Q: A lone helix-borne phenylalanine sits among the strands and loops of this site on Mms2, an E2 ubiquitin-conjugating protein from Coemansia.

The target is: MTEVPRNFRLLEELEQGEKGSSDGYCSYGLADPDDVLMYNWTASILGPLNTPFENRLYQVSLYCDDNYPKQPPKVRFITRINLPGVNQNTGEVDLRAIEYLDKWKSSYTIHMVLKALFTKMSRKESRLAQPAEHSVYASGSRPPTNQPLQRSTL

The starting antibody Fv is: VH: EVQLLESGGGLVQPGGSLRLSCAASGFTFSSSRTSWVRQAPGKGLEWVSSIPKDDDDTYYADSVKGRFTISRDNSKNTLYLQMNSLRAEDTAVYYCARVGSYFSGDPDDQDVWGQGTTVTVSS VL: QAVLTQPASLSASPGASASLTCTLRSGFDVRYRAIYWYQQKPGSPPQYLLRYVTDSFKQQGSGVPSRFSGSKDASANAGILLISGLQSEDEADYYCMIIHEMRYVFGGGTKLTVL

Folding the sequences together gives this model.
């Protein structure tokens, strides 16, 4: 069985993210275009129609460590969201609460992570009161000392 | 191919009632949010009411709440607006509309608006 | 107060550009909203022009010329419809819209005159 090396896989995903989403509900790319190791990713999700999230843009950060894609990325909402499986203090996504992501496969991609989150937003159990549309989780504690982090605040 | 056709407009006295219908062809209402939007003569667009797909709650503009009732018959592919206690300010062209999904490649990706049906409330 | 505010009228010459604004009320943030735009000619229903969220999140309506484009001015909390190379058939009413709490919220509309 042949595994695609992490860098080739992420370059392929970067190219797909640069083309834009054909589904029209998400976009993603590197948080820093000069990050040659492709650790830090930023994404946006447009809330599904007919949900409390509709017409709202949600920003998400993803961290693909050295074990990606054998291990899933670490996922955190930047924009506040009341969604089952998202820590309401930090925005961290518990992947065990998100269908498909609880059974991660190395063939899954960043786009599939975003699709799984979009799908979770569409479920009836996610029809919850939402925080103010411009609220974000606290800009974090200082960046980790040994890595620059999510930079492009926009 | 995809069409919405309103009917049931007419002249009615204040305090009267009228029922509007909107027949869909080329798609099914059961999979779409559908809405009534009205436009008074010389005025802008005003959203009146929406019914999400299936058994979700119905939604109304404050100006019609308690007087108008939106409903849908999926077996007839028809949207209704029951208008009671009509007032002069309800005079408008009433459009039936579906806002498209806007997600790529979906045949339901386009807005669909009917031609409108005119309601005149006058003594 | 009105959620969306548009100027009532705007005039521009053929071949010029028109910039139509749609200002969101305090409490809404244009940076996090999809802004829908519609054109309406006399005697006709509205027609969808485009939806703009960001440069990477936008959609042109089917058959809508590329001279129609969307943008935002975050400092003014406003969506913008730009019409370049104005033609006489662009004379129409233009509405912006957002979807909020299951409601379609329209602006008051701008009448564009091409002279």
């Amino acid at each position: 069985m042949t595994e695609v090396p992490r860098n080739f896989r992420l370059l392929e995903e970067l190219e797909q993210g640069e083309k834009g989403s054909s589904d029209g509900y998400c976009s993603y790319g590197l948080a820093d275009p000069d990050d040659v190791l492709m650790y830090n990713w930023t994404a946006s999700i447009l809330g599904p129609l007919n949900t409390p999230f509709e017409n709202r843009l949600y920003q998400v950060s993803l961290y693909c460590d050295d074990n990606y894609p054998k291990q899933p990325p670490k996922v955190r909402f930047i924009t506040r969201i009341n969604l089952p499986g998202v820590n309401q203090n930090t925005g961290e996504v518990d992947l065990r609460a998100i269908e498909y992501l609880d059974k991660w496969k190395s063939s899954y991609t960043i786009h599939m992570v975003l699709k799984a989150l979009f799908t979770k937003m569409s479920r009836k159990e996610s029809r919850l009161a939402q925080p103010a549309e411009h609220s974000v989780y606290a800009s974090g504690s200082r960046p980790p000392t040994n890595q620059p982090l999510q930079r492009s605040t926009l | 191919e995809v069409q919405l056709l309103e009917s049931g407009g007419g002249l009615v006295q204040p305090g009267g009632s009228l029922r509007l219908s909107c027949a869909a062809s080329g798609f099914t209402f059961s999979s779409s949010r559908t809405s009534w939007v009205r436009q008074a003569p010389g005025k802008g667009l005003e959203w009146v009411s929406s019914i999400p797909k299936d058994d979700d709650d119905t939604y109304y503009a404050d100006s019609v709440k308690g007087r108008f009732t939106i409903s849908r018959d999926n077996s007839k592919n028809t949207l209704y607006l029951q208008m009671n206690s009509l007032r002069a300010e309800d005079t408008a062209v009433y459009y039936c509309a579906r806002v498209g999904s806007y997600f790529s490649g979906d045949p339901d990706d386009q807005d669909v608006w009917g031609q409108g049906t005119t309601v005149t409330v006058s003594s | 107060q009105a959620v969306l505010t548009q100027p009532a009228s705007l005039s521009a010459s053929p071949g010029a550009s028109a910039s139509l604004t749609c200002t969101l009320r305090s409490g809404f943030d244009v940076r996090y909203r999809a802004i829908y735009w519609y054109q309406q000619k006399p005697g006709s229903p509205p027609q969808y022009l485009l939806r703009y969220v960001t440069d990477s999140f936008k959609q042109q309506g089917s058959g809508v010329p590329s001279r129609f484009s969307g943008s935002k001015d975050a400092s003014a909390n406003a969506g913008i419809l730009l019409i370049s190379g104005l033609q006489s058939e662009d004379e129409a009413d233009y509405y912006c819209m957002i979807i909020h709490e299951m409601r379609y919220v329209f602006g008051g509309g701008t009448k564009l005159t091409v002279l």

How do they meet?

A: Every structure and outcome here reflects a computational prediction, with no laboratory measurement behind it. Numbering is sequential along each chain; antibody residues carry VH or VL, and the others are the target's. VH Phe103 rests against that phenylalanine, Phe118, and against Tyr25. VL Val53 and VL Phe57 cover the strand surface around Leu57, while CDR-L1 and CDR-L3 meet at Asn55.

Q: What happens with VH Gly100Asn, VL Val53Glu and VL Ser56Gly together?

A: This candidate ranks far lower than the start. VL Val53 lies against Leu46 and Leu57, whereas VH Gly100 only grazes Leu49 and VL Ser56 grazes Ser27. The variant has no reliable placement. A charge beside the leucines is a plausible cause, though no substitution is tested alone.

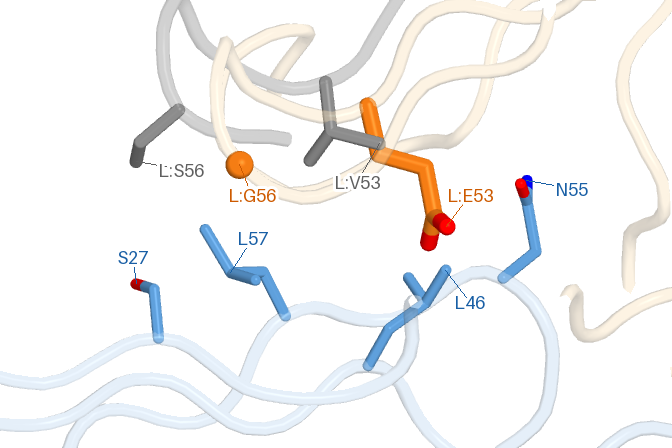
VL Val53Glu and VL Ser56Gly are overlaid on the earlier pose near Ser27, Leu46 and Leu57, with old side chains gray, new ones orange and target residues blue. Only one of the repeated predictions is pictured each time, with dashes for its possible hydrogen bonds; some don't hold up in repeat predictions, and the text doesn't count them.

Q: And VL Phe57Glu alone?

A: It is predicted to weaken binding greatly. This CDR-L2 ring spreads across Gly24 through Ser27, Ser44 and Leu57, and with glutamate no dependable pose emerges. A flexible acid probably cannot replace a broad, nonpolar face.

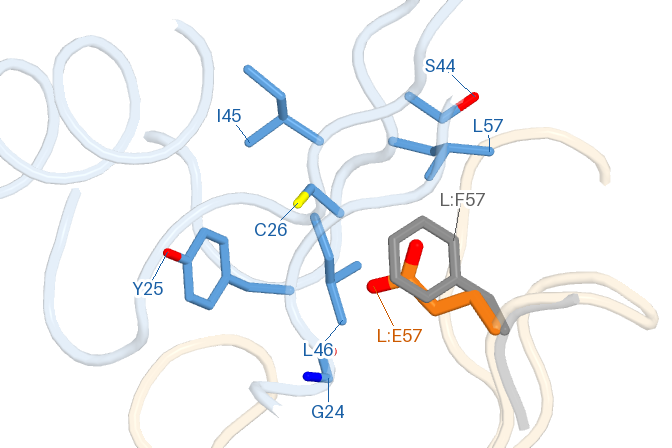
VL Phe57Glu is overlaid on the earlier pose beside Tyr25, Cys26, Ser44 and Leu57.

Q: How does VL Ile98Asn fare?

A: It ranks higher and becomes the current lead. In CDR-L3, isoleucine only brushes Asn55, while the new amide hydrogen-bonds to it, which may explain the gain. The pose also shifts: VL Arg31 reaches His134 and VL Tyr32 reaches Arg56. Meanwhile, salt bridges from VH Arg33 to Glu54 and VH Asp56 to Arg127 disappear, and VL Asp29 trades its backbone hydrogen bond to Glu133 for a close approach of like charges.

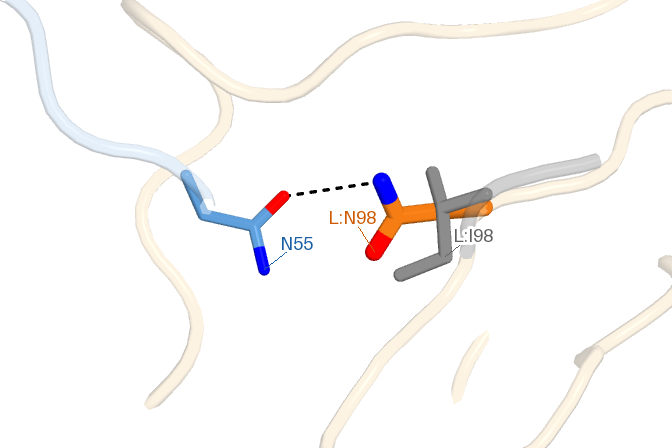
VL Ile98Asn appears beside Asn55, with the old binder overlaid on the new pose.

Q: What about VH Lys53Asp, VH Phe103Asp and VL Val53Leu?

A: The combination is predicted to be very harmful. In the current lead, VH Phe103 of CDR-H3 nestles against Leu46, Pro48 and Phe118, VL Val53 touches Leu46, and VH Lys53 has no lasting contact. The candidate cannot be placed with confidence, perhaps because aspartate suits that greasy patch poorly.

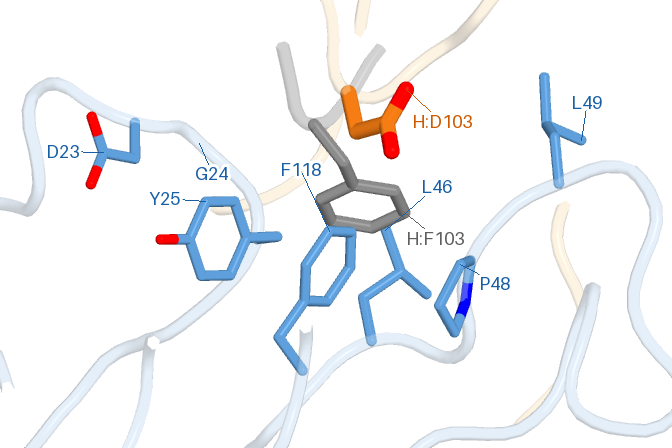
VH Phe103Asp is shown with Tyr25, Leu46, Pro48 and Phe118.

Q: What does VH Gly105Lys do?

A: It ranks far lower. This CDR-H3 glycine just skims Asp23, and the lysine variant has no trustworthy pose. So faint a contact does not explain the drop.

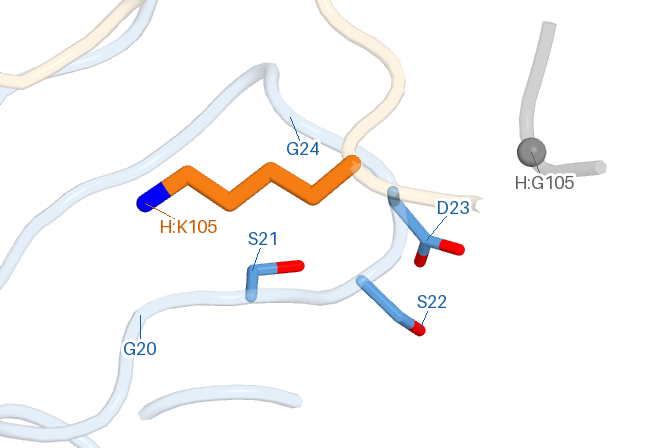
VH Gly105Lys is overlaid on the earlier pose near Ser21, Ser22 and Asp23.

Q: How about VH Tyr102Trp, VL Arg31Ser and VL Ile99Gln?

A: Together they are predicted to weaken binding sharply. VH Tyr102 leans on Leu46 and Leu49, VL Arg31 hydrogen-bonds to His134, and VL Ile99 makes a backbone hydrogen bond to Asn55. The new arrangement is uncertain. Tryptophan may crowd the leucines, or serine may fall short of the histidine.

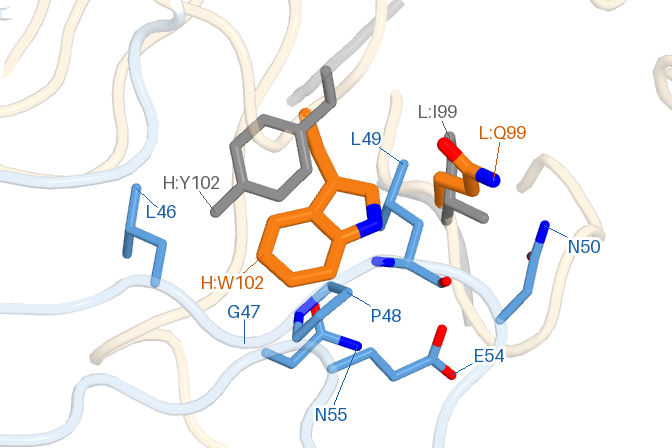
VH Tyr102Trp and VL Ile99Gln are overlaid on the earlier pose near Leu46, Leu49, Glu54 and Asn55.

Q: And VH Gly100Leu, VH Phe103Glu and VL Tyr32Ile?

A: That candidate ranks far lower. VH Gly100 has no consistent partner, but the substitutions remove the VH Phe103 ring from Leu46, Pro48 and Phe118, and the VL Tyr32 ring from Arg56, Leu57 and His134. No convincing pose remains, and either loss could be responsible.

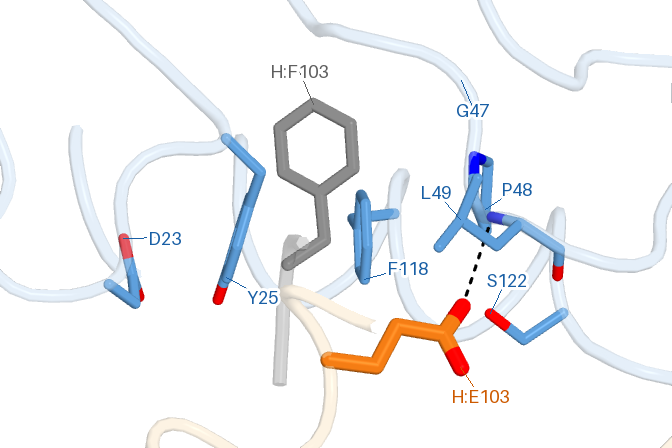
VH Phe103Glu is shown with Tyr25, Pro48, Leu49 and Phe118.

Q: What comes of VH Tyr102Phe, VL Arg31Ile and VL Tyr32Phe?

A: They are predicted to be very harmful as a set. The rings that meet Leu46, Leu49 and Leu57 survive, yet the placement becomes unreliable. Both hydroxyls go, as does the arginine that bonds to His134, so polar groups may matter alongside shape.

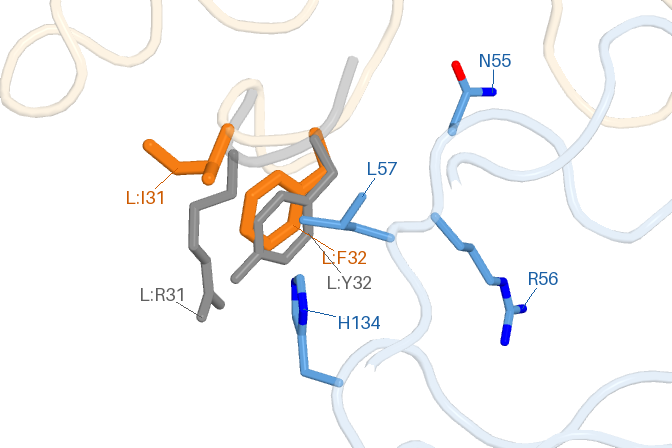
VL Tyr32Phe and VL Arg31Ile are shown near Arg56, Leu57 and His134.

Q: What about VH Gly105Lys, VL Asn98Ile and VL Met102Leu?

A: This combination is predicted to strengthen binding, and all three substitutions enter the current lead. VL Leu102 in CDR-L3 contacts Asn50 and Thr51, where methionine reaches only Asn50. VL Ile98 returns to brushing Asn55 without the hydrogen bond, and VH position 105 now skims Ser21 instead of Asp23.

As the pose shifts, VH Arg33 regains its Glu54 salt bridge and its packing against Asn50, and VL Asp29 leaves Glu133 for His134. VL Arg31 no longer rests on His134, nor VL Tyr32 on Arg56. No single substitution earns the credit, and since the lysine alone ranks far lower, its effect seems to depend on context.

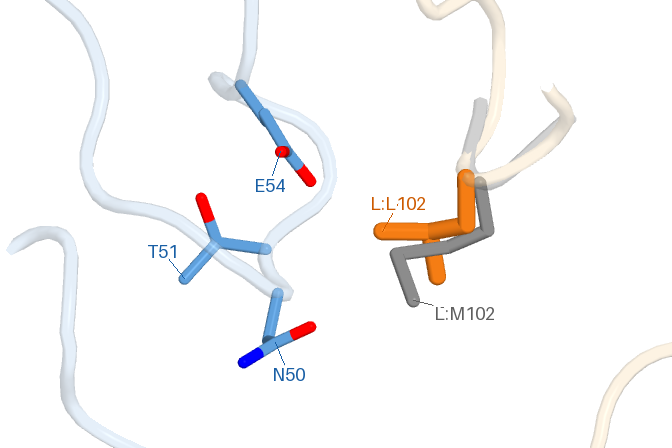
VL Met102Leu appears near Asn50, Thr51 and Glu54, with the old binder overlaid on the new pose.

Q: How does VH Thr34Met compare?

A: It is predicted to be harmless, ranking about level, and is not carried forward. Neither residue at this CDR-H1 position steadily engages the target.

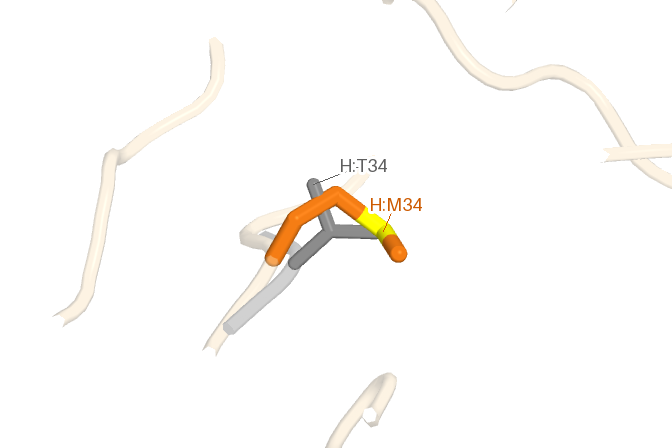
VH Thr34Met is shown with no target residue close enough to draw.

Q: And VL Asp29Glu?

A: It ranks far lower. The CDR-L1 aspartate sits against His134, while glutamate leaves the pose unresolved. The charge is unchanged, so the extra length may be the problem.

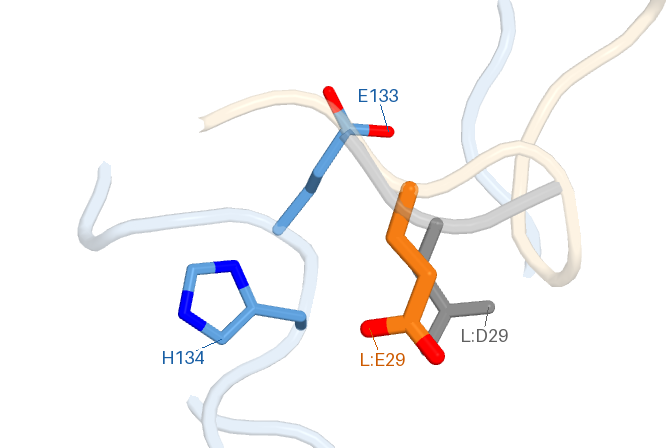
VL Asp29Glu is shown beside Glu133 and His134.

Q: What follows from VL Tyr32Ala, VL Ile98Asp and VL Leu102Thr?

A: They are predicted to weaken binding. VL Tyr32 pairs its backbone with that of Leu57 and lies against Leu57 and Gln59. The candidate adopts a different pose, with the alanine meeting Asn7. VL position 98 loses its light touch on Asn55, and VL position 102 loses Asn50 and Thr51. Less side-chain bulk may leave the original pose poorly supported.

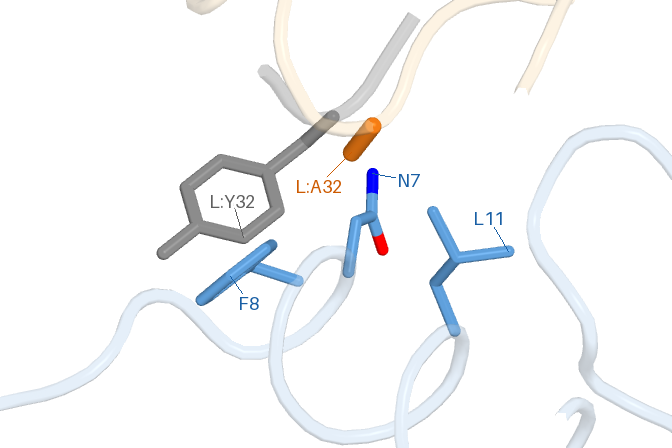
VL Tyr32Ala appears near Asn7, Phe8 and Leu11, with the old binder overlaid on the new pose.

Q: How about VH Ser101Phe, VH Tyr102Ser and VL Phe57Thr?

A: This candidate ranks far lower. VH Ser101 only grazes Leu49, but VH Tyr102 covers Leu46 and Leu49 and hydrogen-bonds to the Gly47 backbone, while VL Phe57 spans the strand surface. No credible pose results, suggesting that a new ring next door cannot make up for those removed.

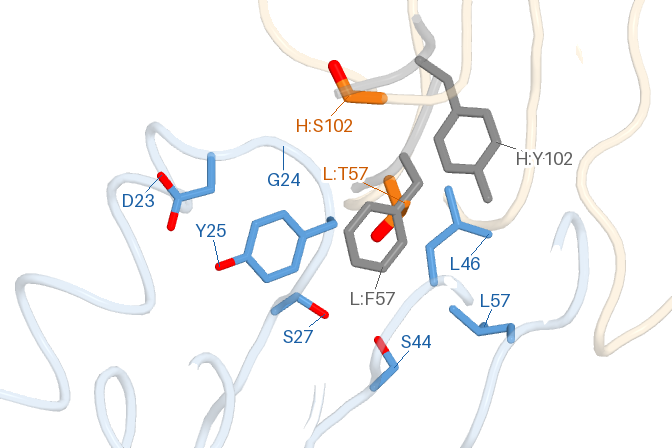
VL Phe57Thr and VH Tyr102Ser are shown with Tyr25, Ser27, Leu46 and Leu57.

Q: And VH Arg33His, VH Lys105His and VL Ile99Lys?

A: The set is predicted to be very harmful. VH Arg33 hydrogen-bonds to Asn50 and pairs with Glu54, VL Ile99 presses against Glu54 and Asn55, and VH Lys105 skims Ser21. The new contacts cannot be assigned reliably. Histidine, shorter and mostly neutral, probably cannot keep the salt bridge, though the other substitutions may contribute.

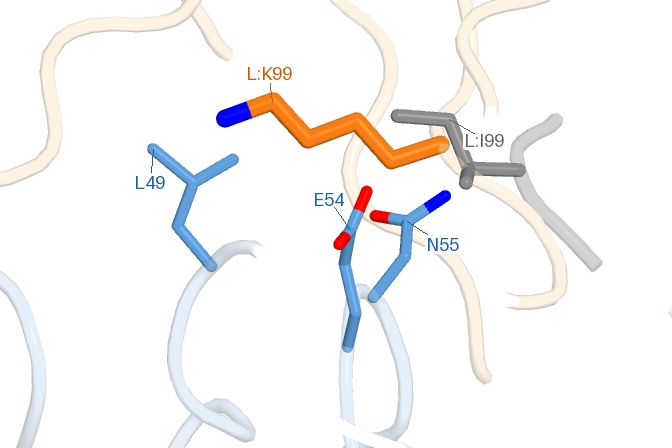
VL Ile99Lys is shown near Leu49, Glu54 and Asn55.

Q: What do VH Phe103Gly, VL Val53Leu and VL Ile99Val give?

A: They are predicted to weaken binding greatly. Glycine removes the ring touching Tyr25, Leu46, Pro48, Leu49 and Phe118, and the other substitutions resize side chains against Leu46 and Leu57, and against Glu54 and Asn55. The pose becomes uncertain, with the missing ring a likely but unproven cause.

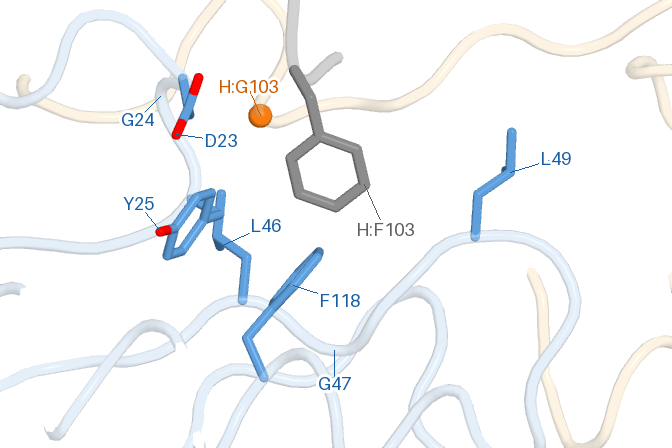
VH Phe103Gly is shown with Tyr25, Leu46, Leu49 and Phe118.

Q: Which design ranks highest overall?

A: The one that differs from the start by VH Gly105Lys and VL Met102Leu. It ranks far higher than the start, although its predicted interface is only moderately confident.

Its sequence is: VH: EVQLLESGGGLVQPGGSLRLSCAASGFTFSSSRTSWVRQAPGKGLEWVSSIPKDDDDTYYADSVKGRFTISRDNSKNTLYLQMNSLRAEDTAVYYCARVGSYFSKDPDDQDVWGQGTTVTVSS VL: QAVLTQPASLSASPGASASLTCTLRSGFDVRYRAIYWYQQKPGSPPQYLLRYVTDSFKQQGSGVPSRFSGSKDASANAGILLISGLQSEDEADYYCMIIHELRYVFGGGTKLTVL

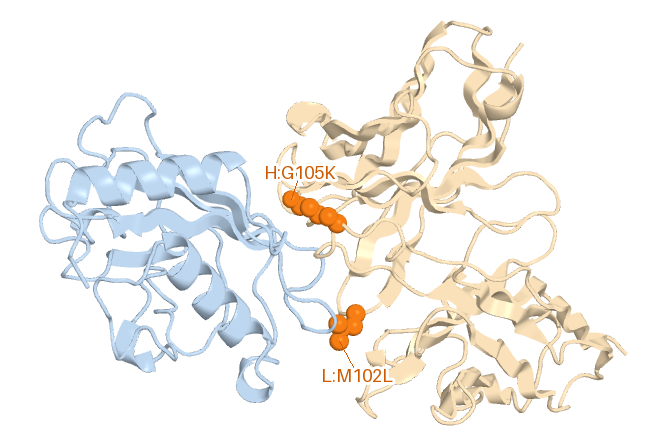
The final complex shows the target in pale blue and the binder in pale orange, with side chains that differ from the start as orange spheres.

Q: What does this target want from a binder?

A: The predictions favor aromatic rings over its nonpolar surface: most directly VL Phe57 on the strands and, judging from combined substitutions, VH Phe103 by Phe118, VH Tyr102 by Leu46 and Leu49, and VL Tyr32 by Leu57. The best design adds aliphatic packing from VL Val53, VL Ile99 and VL Leu102, pairs VH Arg33 with Glu54 and VL Arg33 with Glu133, and keeps the short VL Asp29 against His134.

The predictions disfavor acids on the nonpolar patches, shrinking those rings and lengthening VL Asp29. Peripheral positions such as VH 105 are best judged together with the substitutions that accompany them.